# A Nanobody Against VapC: Fitting Side Chains to a Greasy Patch with Charged Edges

The target was ribonuclease VapC from Acetobacteraceae, the toxin half of a toxin–antitoxin pair. The site posed a mixed chemical problem. Its helices offered small and medium nonpolar side chains (Val11, Leu12, Leu13, Ala18, Ala22, Leu25, Ala52, Val55), which favor burial against other nonpolar groups. Around them sat charged residues, among them Glu19, Glu51 and the arginines 41, 43 and 44. A binder had to cover the greasy part without stranding polar groups on it or setting like charges side by side.

Target sequence: MILDASAVLAVLLGEPGAEAAAPLLEGADISAVNMLEVVARLRRETPAHFEALQVLDLAVLPIDAAVPAADLLHRHRGVLSLGDCACIATASALGRPVLTADRVWATLGLPVEVRLIR

The binder was a nanobody, numbered sequentially along its chain.

Starting nanobody: QVQLVESGGGLVQAGGSLRLSCTASGYTVDFRPTAWYRQAPGKERELVAAIFGGGFINYADSVKGRFTISRDNTKNTVSLQMDSLKPEDTAVYYCNASVRDEDTGETEEFWGQGTQVTVSS

This is the structural model for those sequences.
């Protein structure tokens, strides 16, 4: 399971969907780009929030996934962010599903299994 | 206004157990992160355990397997069951909550007064 930043933040900030995401957090993979997004959002939060991130594993975006990620970004301009494309391309390269709070992902015909937390 | 009241501290022999409670007002423990921290004399305050949305729980390595955090939404209470206590667990234990201001998007921390836990050898 590759986590989008929205899934992690739903648990740590207590947003809708936290109940679906919480059991999937420990040992889940997250890309460095999505980790940056999480940390940037949490910069005003407590040490408890930052220590909780240690349960996640960093997934390396393979070099041969960079072209597919850029293609996703171009194809879905204005809909998917760079971070979204990194998440999706990493999951596609590793043959793993993605977990996200963003319902639009399920409508885009993405090359990965999309699971929604809400 | 958020208020946190800790209880349950005391003196206990090594190997014993204590249960700390934190009762919150102006804060709903069901959906907000609530944590226990501790501070021993001459040391920095450190995280002990936190409970997040969806029941996700994180423990410090030093207490994993010995301490259990839980919440009771009907009493608006977060508890810390401390088993197999060691002299190294001696500290003032603080309940902590974070609340996001919906108007500004900023997060504010609240702390209880602390409760002393002393573990004798």
């Amino acid at each position: 399971m590759i986590l989008d930043a929205s899934a992690v933040l739903a648990v740590l900030l207590g947003e809708p969907g936290a109940e679906a995401a919480a059991p999937l957090l420990e040992g889940a993979d997250i890309s460095a780009v999505n980790m940056l997004e999480v940390v940037a959002r949490l910069r005003r939060e407590t040490p408890a929030h930052f220590e909780a991130l240690q349960v996640l594993d960093l997934a390396v975006l393979p070099i041969d996934a960079a072209v597919p990620a850029a293609d996703l970004l171009h194809r879905h301009r204005g809909v998917l962010s760079l971070g979204d494309c990194a998440c999706i391309a990493t999951a596609s390269a590793l043959g793993r599903p993605v977990l996200t709070a963003d319902r639009v992902w399920a409508t885009l015909g993405l090359p990965v299994e999309v699971r929604l937390i809400r | 206004q958020v208020q946190l009241v800790e209880s349950g501290g005391g003196l206990v022999q090594a190997g014993g157990s204590l249960r700390l409670s934190c009762t919150a007002s102006g804060y709903t423990v069901d959906f907000r992160p609530t944590a226990w921290y501790r501070q021993a004399p001459g040391k920095e305050r450190e995280l002990v355990a936190a409970i997040f949305g969806g029941g996700f729980i994180n423990y410090a390595d030093s207490v994993k397997g010995r301490f259990t955090i839980s919440r009771d939404n009907t009493k608006n209470t977060v508890s810390l069951q401390m088993d197999s206590l060691k002299p190294e667990d001696t500290a003032v234990y603080y309940c902590n909550a974070s609340v996001r201001d919906e108007d500004t998007g900023e997060t504010e921390e609240f702390w209880g007064q602390g409760t002393q836990v002393t573990v004798s050898s």

In the starting model, CDR2 did much of the work. Phe52 lay against target Val11, Leu12, Ala48 and Ala52, Phe56 covered Val11, Leu25, Ala52 and Val55, and the backbone of Gly53 hydrogen-bonded to that of Val11. In CDR3, Arg100 packed against Leu13 but sat close to the like-charged Arg41, while Glu109 packed against Thr46. From the framework, Leu47 packed on Ala48 and Glu51, and the Tyr37 side chain hydrogen-bonded to the backbone of Ala48.

Everything below, structures and outcomes alike, was computed by a model; it is plausible, but no experiment has checked it. Each mutant was built from the best design up to that point, called the parent.

## P33N

Pro33, in CDR1, made only slight contact with target Leu12. The substitution put a polar amide there.

The mutant was predicted to bind far worse, so the parent stayed the same. The model could not place the mutant reliably, leaving no new contacts to read. Losing one slight contact does not explain so large a drop.

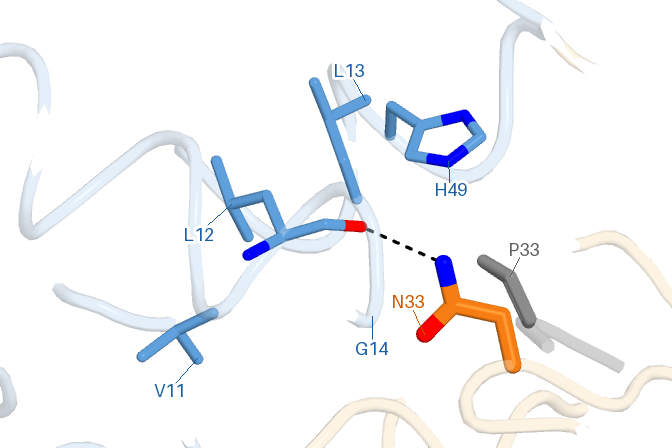
Close-up of P33N with target residues Val11, Leu12, Leu13, Gly14 and His49 in blue, the old side chain in gray and the new one in orange. The close-ups each come from a single predicted structure, whose polar contacts are dashed; the description keeps to bonds found in a majority of the models.

## G53A

Gly53, in CDR2, had no side chain to offer, but its backbone hydrogen-bonded to the backbone of target Val11. Alanine added a single methyl group.

This substitution was predicted to be beneficial, and the mutant became the parent. Ala53 now packed on Val11, while the listed backbone hydrogen bond and the contact between Phe52 and Val11 were gone. A small nonpolar group beside valine probably made up for those losses.

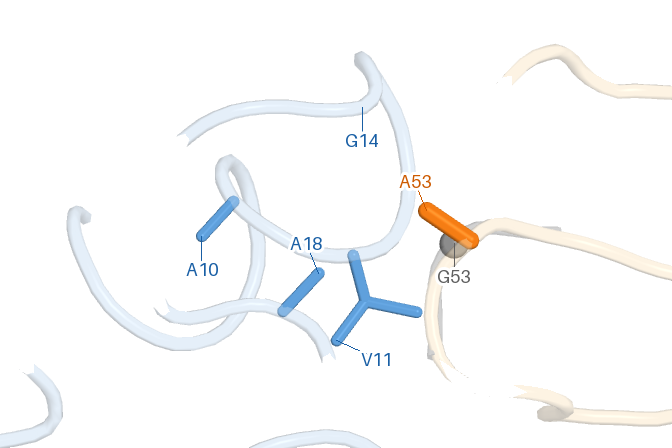
Close-up of G53A with target residues Ala10, Val11, Gly14 and Ala18.

## F31E, G54N and G105A

Three substitutions came together. Phe31 in CDR1 grazed target Gly14, Gly54 in CDR2 lightly touched Ala18, Glu19 and Ala22, and Gly105 in CDR3 did the same with Leu42 and Arg43.

The triple mutant was predicted to bind far worse, and the parent was kept. No trustworthy placement emerged for it. All three original contacts were slight, so they do not account for the size of the loss, and nothing here shows which substitution was responsible.

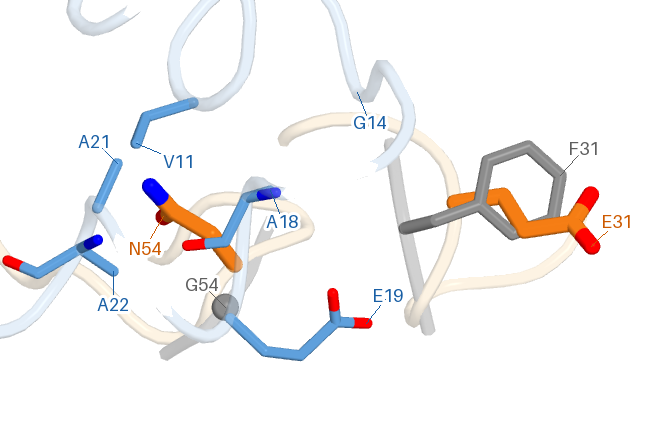
Close-up of G54N and F31E, with the mutant laid onto the parent's pose and target residues Val11, Gly14, Ala18, Glu19, Ala21 and Ala22 drawn.

## F52Y

In the parent, Phe52 packed on target Leu12, Ala48, His49 and Ala52. Tyrosine kept the aromatic ring and added a hydroxyl group.

The change was predicted to be severely damaging, and the parent stood. The mutant's pose was too uncertain to yield contacts. A likely reason is that the added polar group was poorly suited to a mostly nonpolar surrounding.

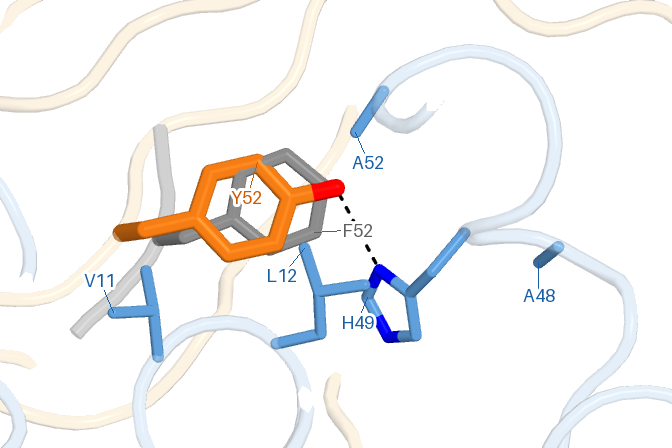
Close-up of F52Y with target residues Val11, Leu12, Ala48, His49 and Ala52.

## T107Y

Thr107, in CDR3, lightly touched target Leu42, Arg44 and Thr46. Tyrosine brought a much larger, aromatic side chain.

The mutant was predicted to bind worse, a clear loss though not among the largest, and was not carried forward. Tyr107 packed on Leu13, but the nanobody's Arg100 lost both its own packing there and a side-chain hydrogen bond to the backbone of Arg41. The bulky newcomer may simply have displaced a neighbor that was already doing useful work.

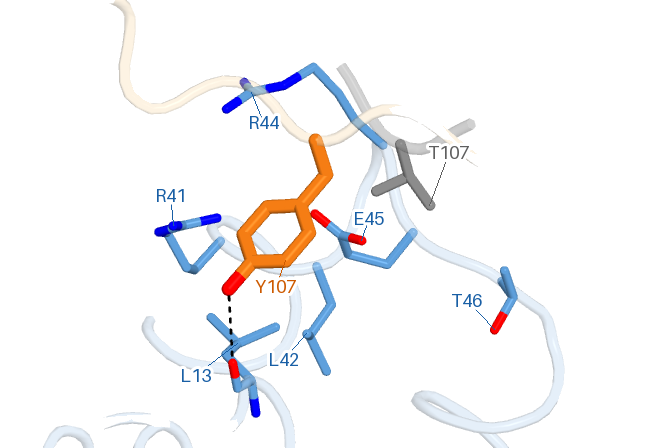
Close-up of T107Y with target residues Leu13, Arg41, Leu42, Arg44, Glu45 and Thr46.

## F31M, A53P and F56N

Phe31 grazed target Gly14, Ala53 packed on Val11, and Phe56 covered Val11, Leu25, Ala52 and Val55. All three were replaced at once, the last by a polar asparagine.

Together the substitutions were predicted to be strongly deleterious, leaving the parent in place. The model gave no dependable pose. Putting an amide where Phe56 had covered four nonpolar residues is a plausible contributor, but the three effects cannot be separated.

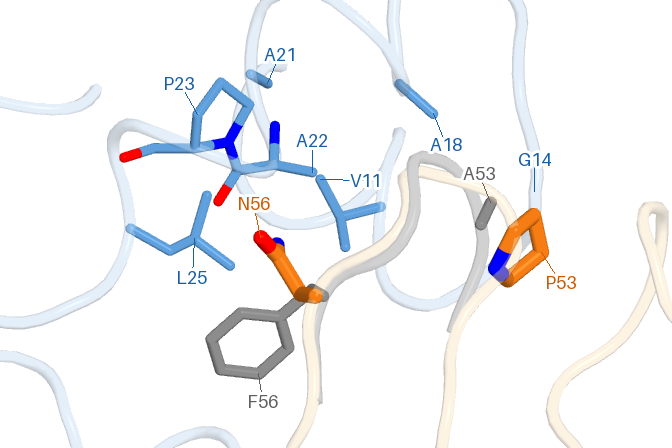
Close-up of F56N and A53P, with the mutant laid onto the parent's pose and target residues Val11, Gly14, Ala18, Ala21, Ala22, Pro23 and Leu25 drawn.

## N58V

Asn58, at the end of CDR2, packed on target Glu51, and its side chain hydrogen-bonded to that residue's backbone. Valine could not make that bond, but was nonpolar.

The swap was predicted to be advantageous, and the mutant became the parent. Val58 kept its packing on Glu51 and added Ala52. The likely reason is that nonpolar contact with the alanine was worth more than the lost hydrogen bond.

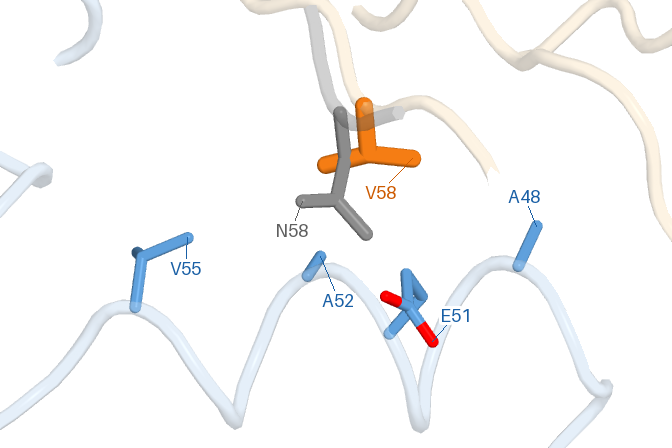
Close-up of N58V with target residues Ala48, Glu51, Ala52 and Val55.

## A53W, R100H and E109Q

Ala53 packed on target Val11, Arg100 packed on Leu13 close to the like-charged Arg41, and Glu109 packed on Thr46. This mutant changed all three.

It was predicted to bind far worse, so the parent remained. Trp53 reached a new set of residues, Gly14, Glu15, Pro16, Ala18 and Glu19. His100 still packed on Leu13, while Gln109 made only slight contact with Thr46. The extra tryptophan contacts make the result hard to explain from the interface alone, and no single substitution can be blamed.

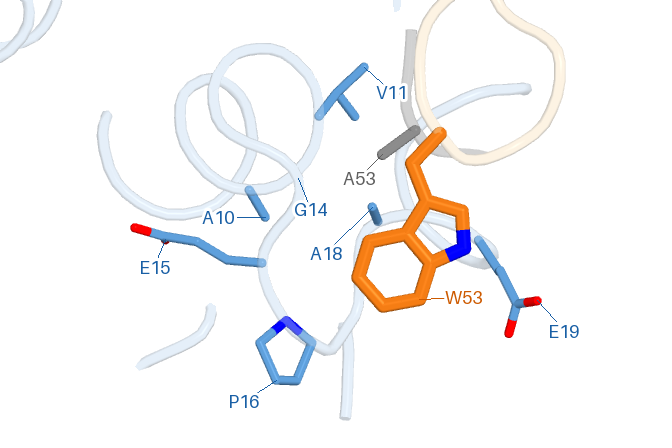
Close-up of A53W with target residues Ala10, Val11, Gly14, Glu15, Pro16, Ala18 and Glu19.

## R32I, P33L and R100F

Arg32 in CDR1 had no steady contact with the target, and Pro33 only brushed Leu12. Arg100 packed on Leu13 but lay near Arg41. All three became nonpolar.

The triple mutant was predicted to bind better and became the parent. Ile32 packed on Leu13, Leu33 on Ala48 and His49, and Phe100 on Leu13 and Arg41. Phe56 also gained Ala22, although Ala53 lost its packing on Val11. More nonpolar cover and one less positive charge beside Arg41 probably helped, but the share of each substitution is unknown.

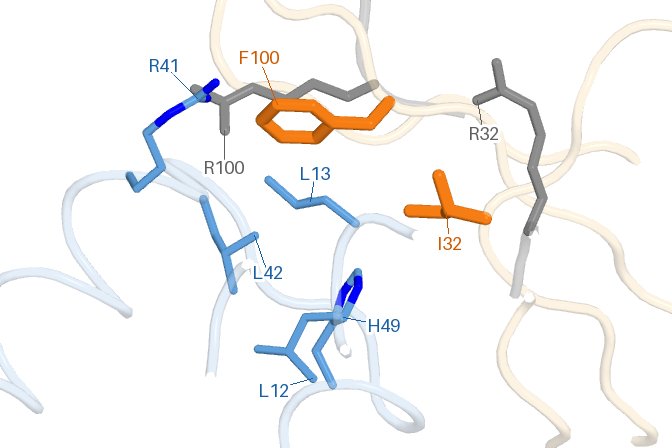
Close-up of R100F and R32I with target residues Leu12, Leu13, Arg41, Leu42 and His49.

## Y59K

Tyr59, in CDR2, made slight contact with target Glu51. Lysine offered a positive charge that might have suited the glutamate.

The substitution was predicted to be neutral, and the parent was retained. Lys59 settled into no steady contact with the target. The position probably contributed little to begin with.

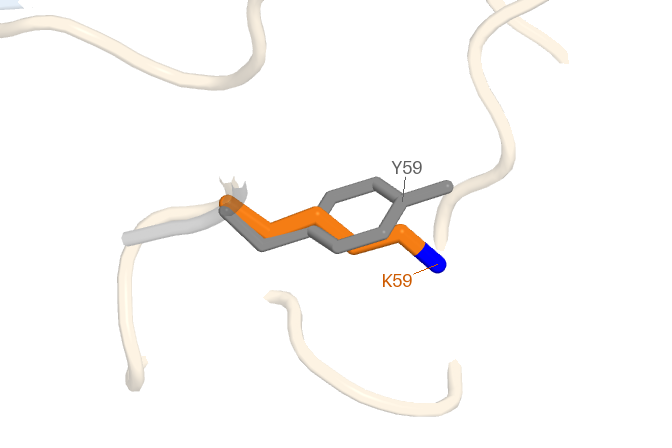
Close-up of Y59K, where no target residue is close enough to be drawn.

## L33W

Leu33 packed on target Ala48 and His49. Tryptophan remained largely nonpolar but was far bulkier.

This mutant was predicted to bind far worse, and the parent was unchanged. Its pose could not be modelled with confidence. Excess size is the likeliest culprit.

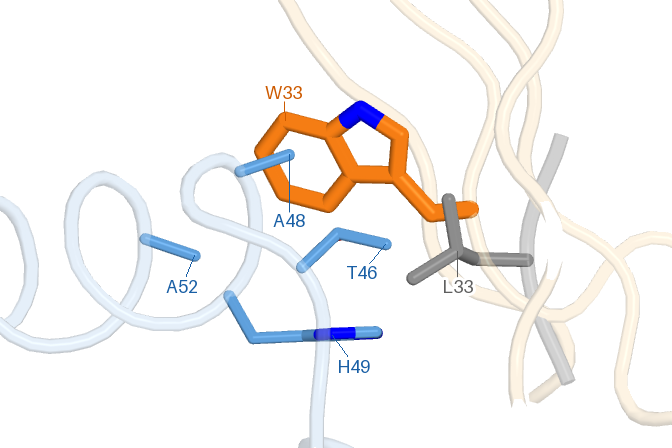
Close-up of L33W with target residues Thr46, Ala48, His49 and Ala52.

## I32L

Ile32 packed on target Leu13. Leucine has the same number of carbons, branched differently.

Despite that similarity, the change was predicted to be highly damaging and was not kept. Leu32 only skimmed Leu13, Phe100 lost its packing on the same residue, and Thr107 lost its packing on Thr46. Polarity did not change, so side-chain shape probably mattered here.

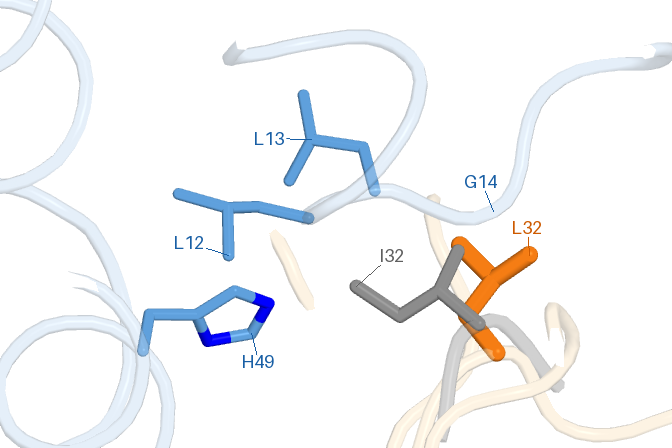
Close-up of I32L with target residues Leu12, Leu13, Gly14 and His49.

## F52K

Phe52 still packed on target Leu12, Ala48, His49 and Ala52. Lysine replaced its ring with a flexible, positively charged chain.

The mutant was predicted to bind far worse, and the parent held. No reliable pose was found. A charge is a poor match for this largely nonpolar surrounding, which probably explains the loss.

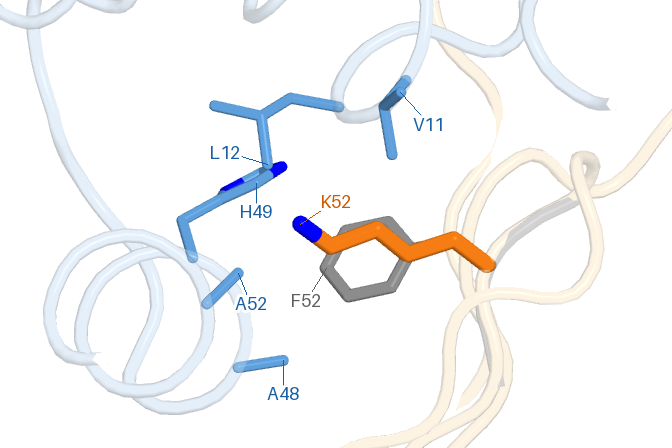
Close-up of F52K, with the mutant laid onto the parent's pose and target residues Val11, Leu12, Ala48, His49 and Ala52 drawn.

## L33I

Leu33 packed on target Ala48 and His49. Isoleucine was another nonpolar side chain of equal size.

It was predicted to be tolerated, with binding about the same, and the parent was kept. Ile33 packed on the same two residues, which fits the lack of change.

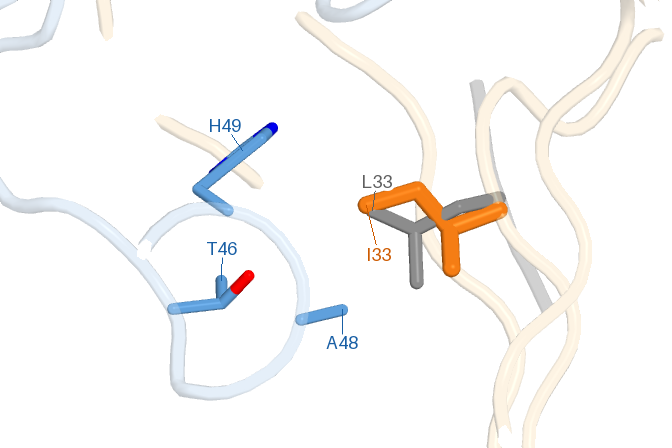
Close-up of L33I with target residues Thr46, Ala48 and His49.

## E102Q

Glu102, in CDR3, lightly touched target Arg41. Glutamine removed the negative charge but kept a similar size.

The effect was predicted to be neutral, so the parent did not change. Gln102 made slight contact with Glu15 and Arg41, while Leu47 lost its packing on Ala48. The glutamate's charge was probably contributing little from so loose a contact.

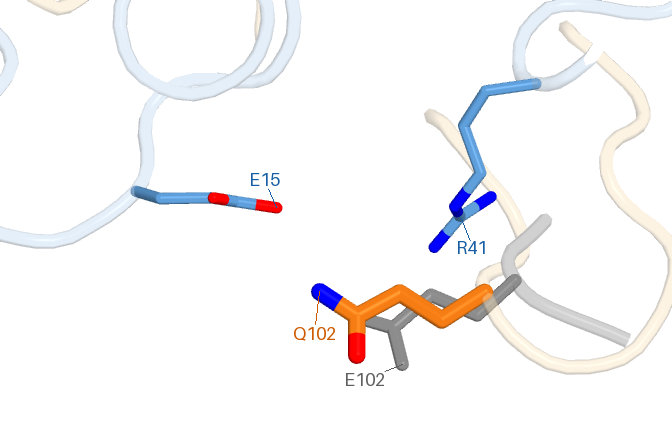
Close-up of E102Q with target residues Glu15 and Arg41.

## L33S

Leu33 again started out packed on target Ala48 and His49. Serine was smaller and polar.

The mutant was predicted to bind about as well as the parent, which was retained. Ser33 had no steady contact with the target, Phe56 lost Ala22 and Thr107 lost Thr46. In return, Phe52 and Ala53 both packed on Val11, and the backbone of Ala53 hydrogen-bonded to that of Val11. Those gains may have offset the losses.

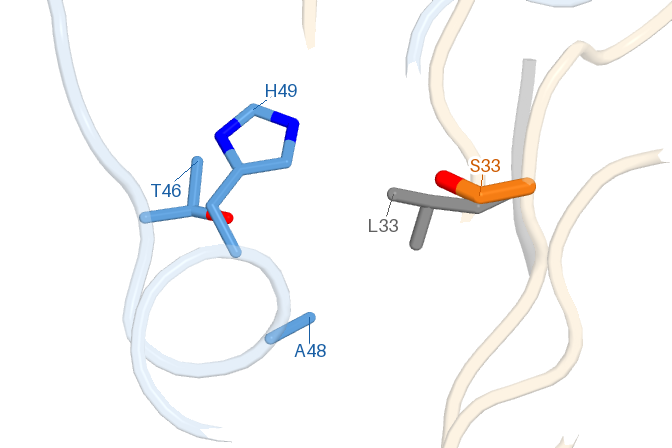
Close-up of L33S with target residues Thr46, Ala48 and His49.

## A50I

Ala50, at the start of CDR2, only just touched target Ala48. Isoleucine was larger and equally nonpolar.

The substitution was predicted to be severely deleterious, and the parent stayed. Ile50 packed on Ala48 and Ala52, but the whole binding pose shifted. Phe56 gained target Leu56, Val58 gained Val55 and Thr107 hydrogen-bonded to Glu45, whereas Tyr37 lost Pro47 and Leu47 lost both Pro47 and Ala48. The added bulk probably pushed the nanobody out of its preferred position.

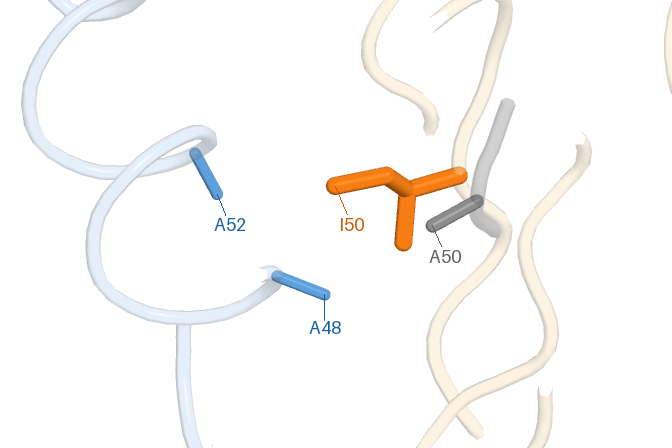
Close-up of A50I with target residues Ala48 and Ala52.

## A50M

Here Ala50, with its slight contact to target Ala48, gave way to methionine, which is long, flexible and nonpolar.

The mutant was predicted to bind far worse and was not carried forward. Its placement was too uncertain to interpret. Side-chain size is again the likely problem.

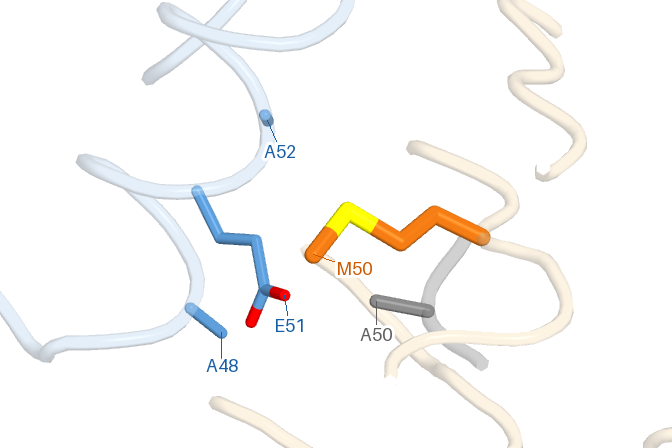
Close-up of A50M with target residues Ala48, Glu51 and Ala52.

## The final design

The best design was the parent established by R32I, P33L and R100F, which also carried G53A and N58V. It was predicted to bind far better than the starting nanobody, through an interface modelled with moderate confidence.

Final nanobody: QVQLVESGGGLVQAGGSLRLSCTASGYTVDFILTAWYRQAPGKERELVAAIFAGGFIVYADSVKGRFTISRDNTKNTVSLQMDSLKPEDTAVYYCNASVFDEDTGETEEFWGQGTQVTVSS

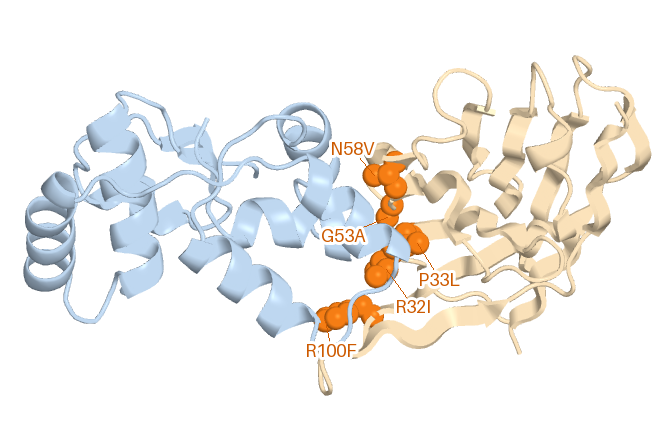
The whole final complex, with the target in pale blue, the binder in pale orange, and the side chains that differ from the start as orange spheres.

## What this target wants from a binder

The predictions favored a nonpolar core with closely controlled size. Phe52 was central: neither a hydroxyl nor a positive charge was accepted there. Phe56 covered Val11, Ala22, Leu25, Ala52 and Val55, and is best kept aromatic, although its only replacement, asparagine, was tried alongside other changes. Valine at position 58 suited Glu51 and Ala52 better than asparagine did.

Small side chains were favored at two places. Position 50 should stay alanine, since isoleucine and methionine both carried a large predicted cost. Alanine at 53 improved on glycine, while proline and tryptophan appeared only in losing combinations, so the case against them is weaker.

Around Leu13, the predictions favored isoleucine at 32, with leucine a poor substitute. Phenylalanine at 100 packed on Leu13 and Arg41 and avoided placing another positive charge beside the arginine, but its benefit was never separated from its companions'. Position 33 accepted leucine, isoleucine or serine, but not tryptophan; asparagine failed there in the original background, for reasons that remain unclear.

At the edge, Thr107 was preferable to tyrosine. Tyr37, Leu47 and Glu109 also made contacts worth preserving, though none was tested alone. Positions 59 and 102 tolerated the single changes tried, and may be freer to vary. Above all, the predictions advise against adding bulk at 33 or 50, or polarity at 52.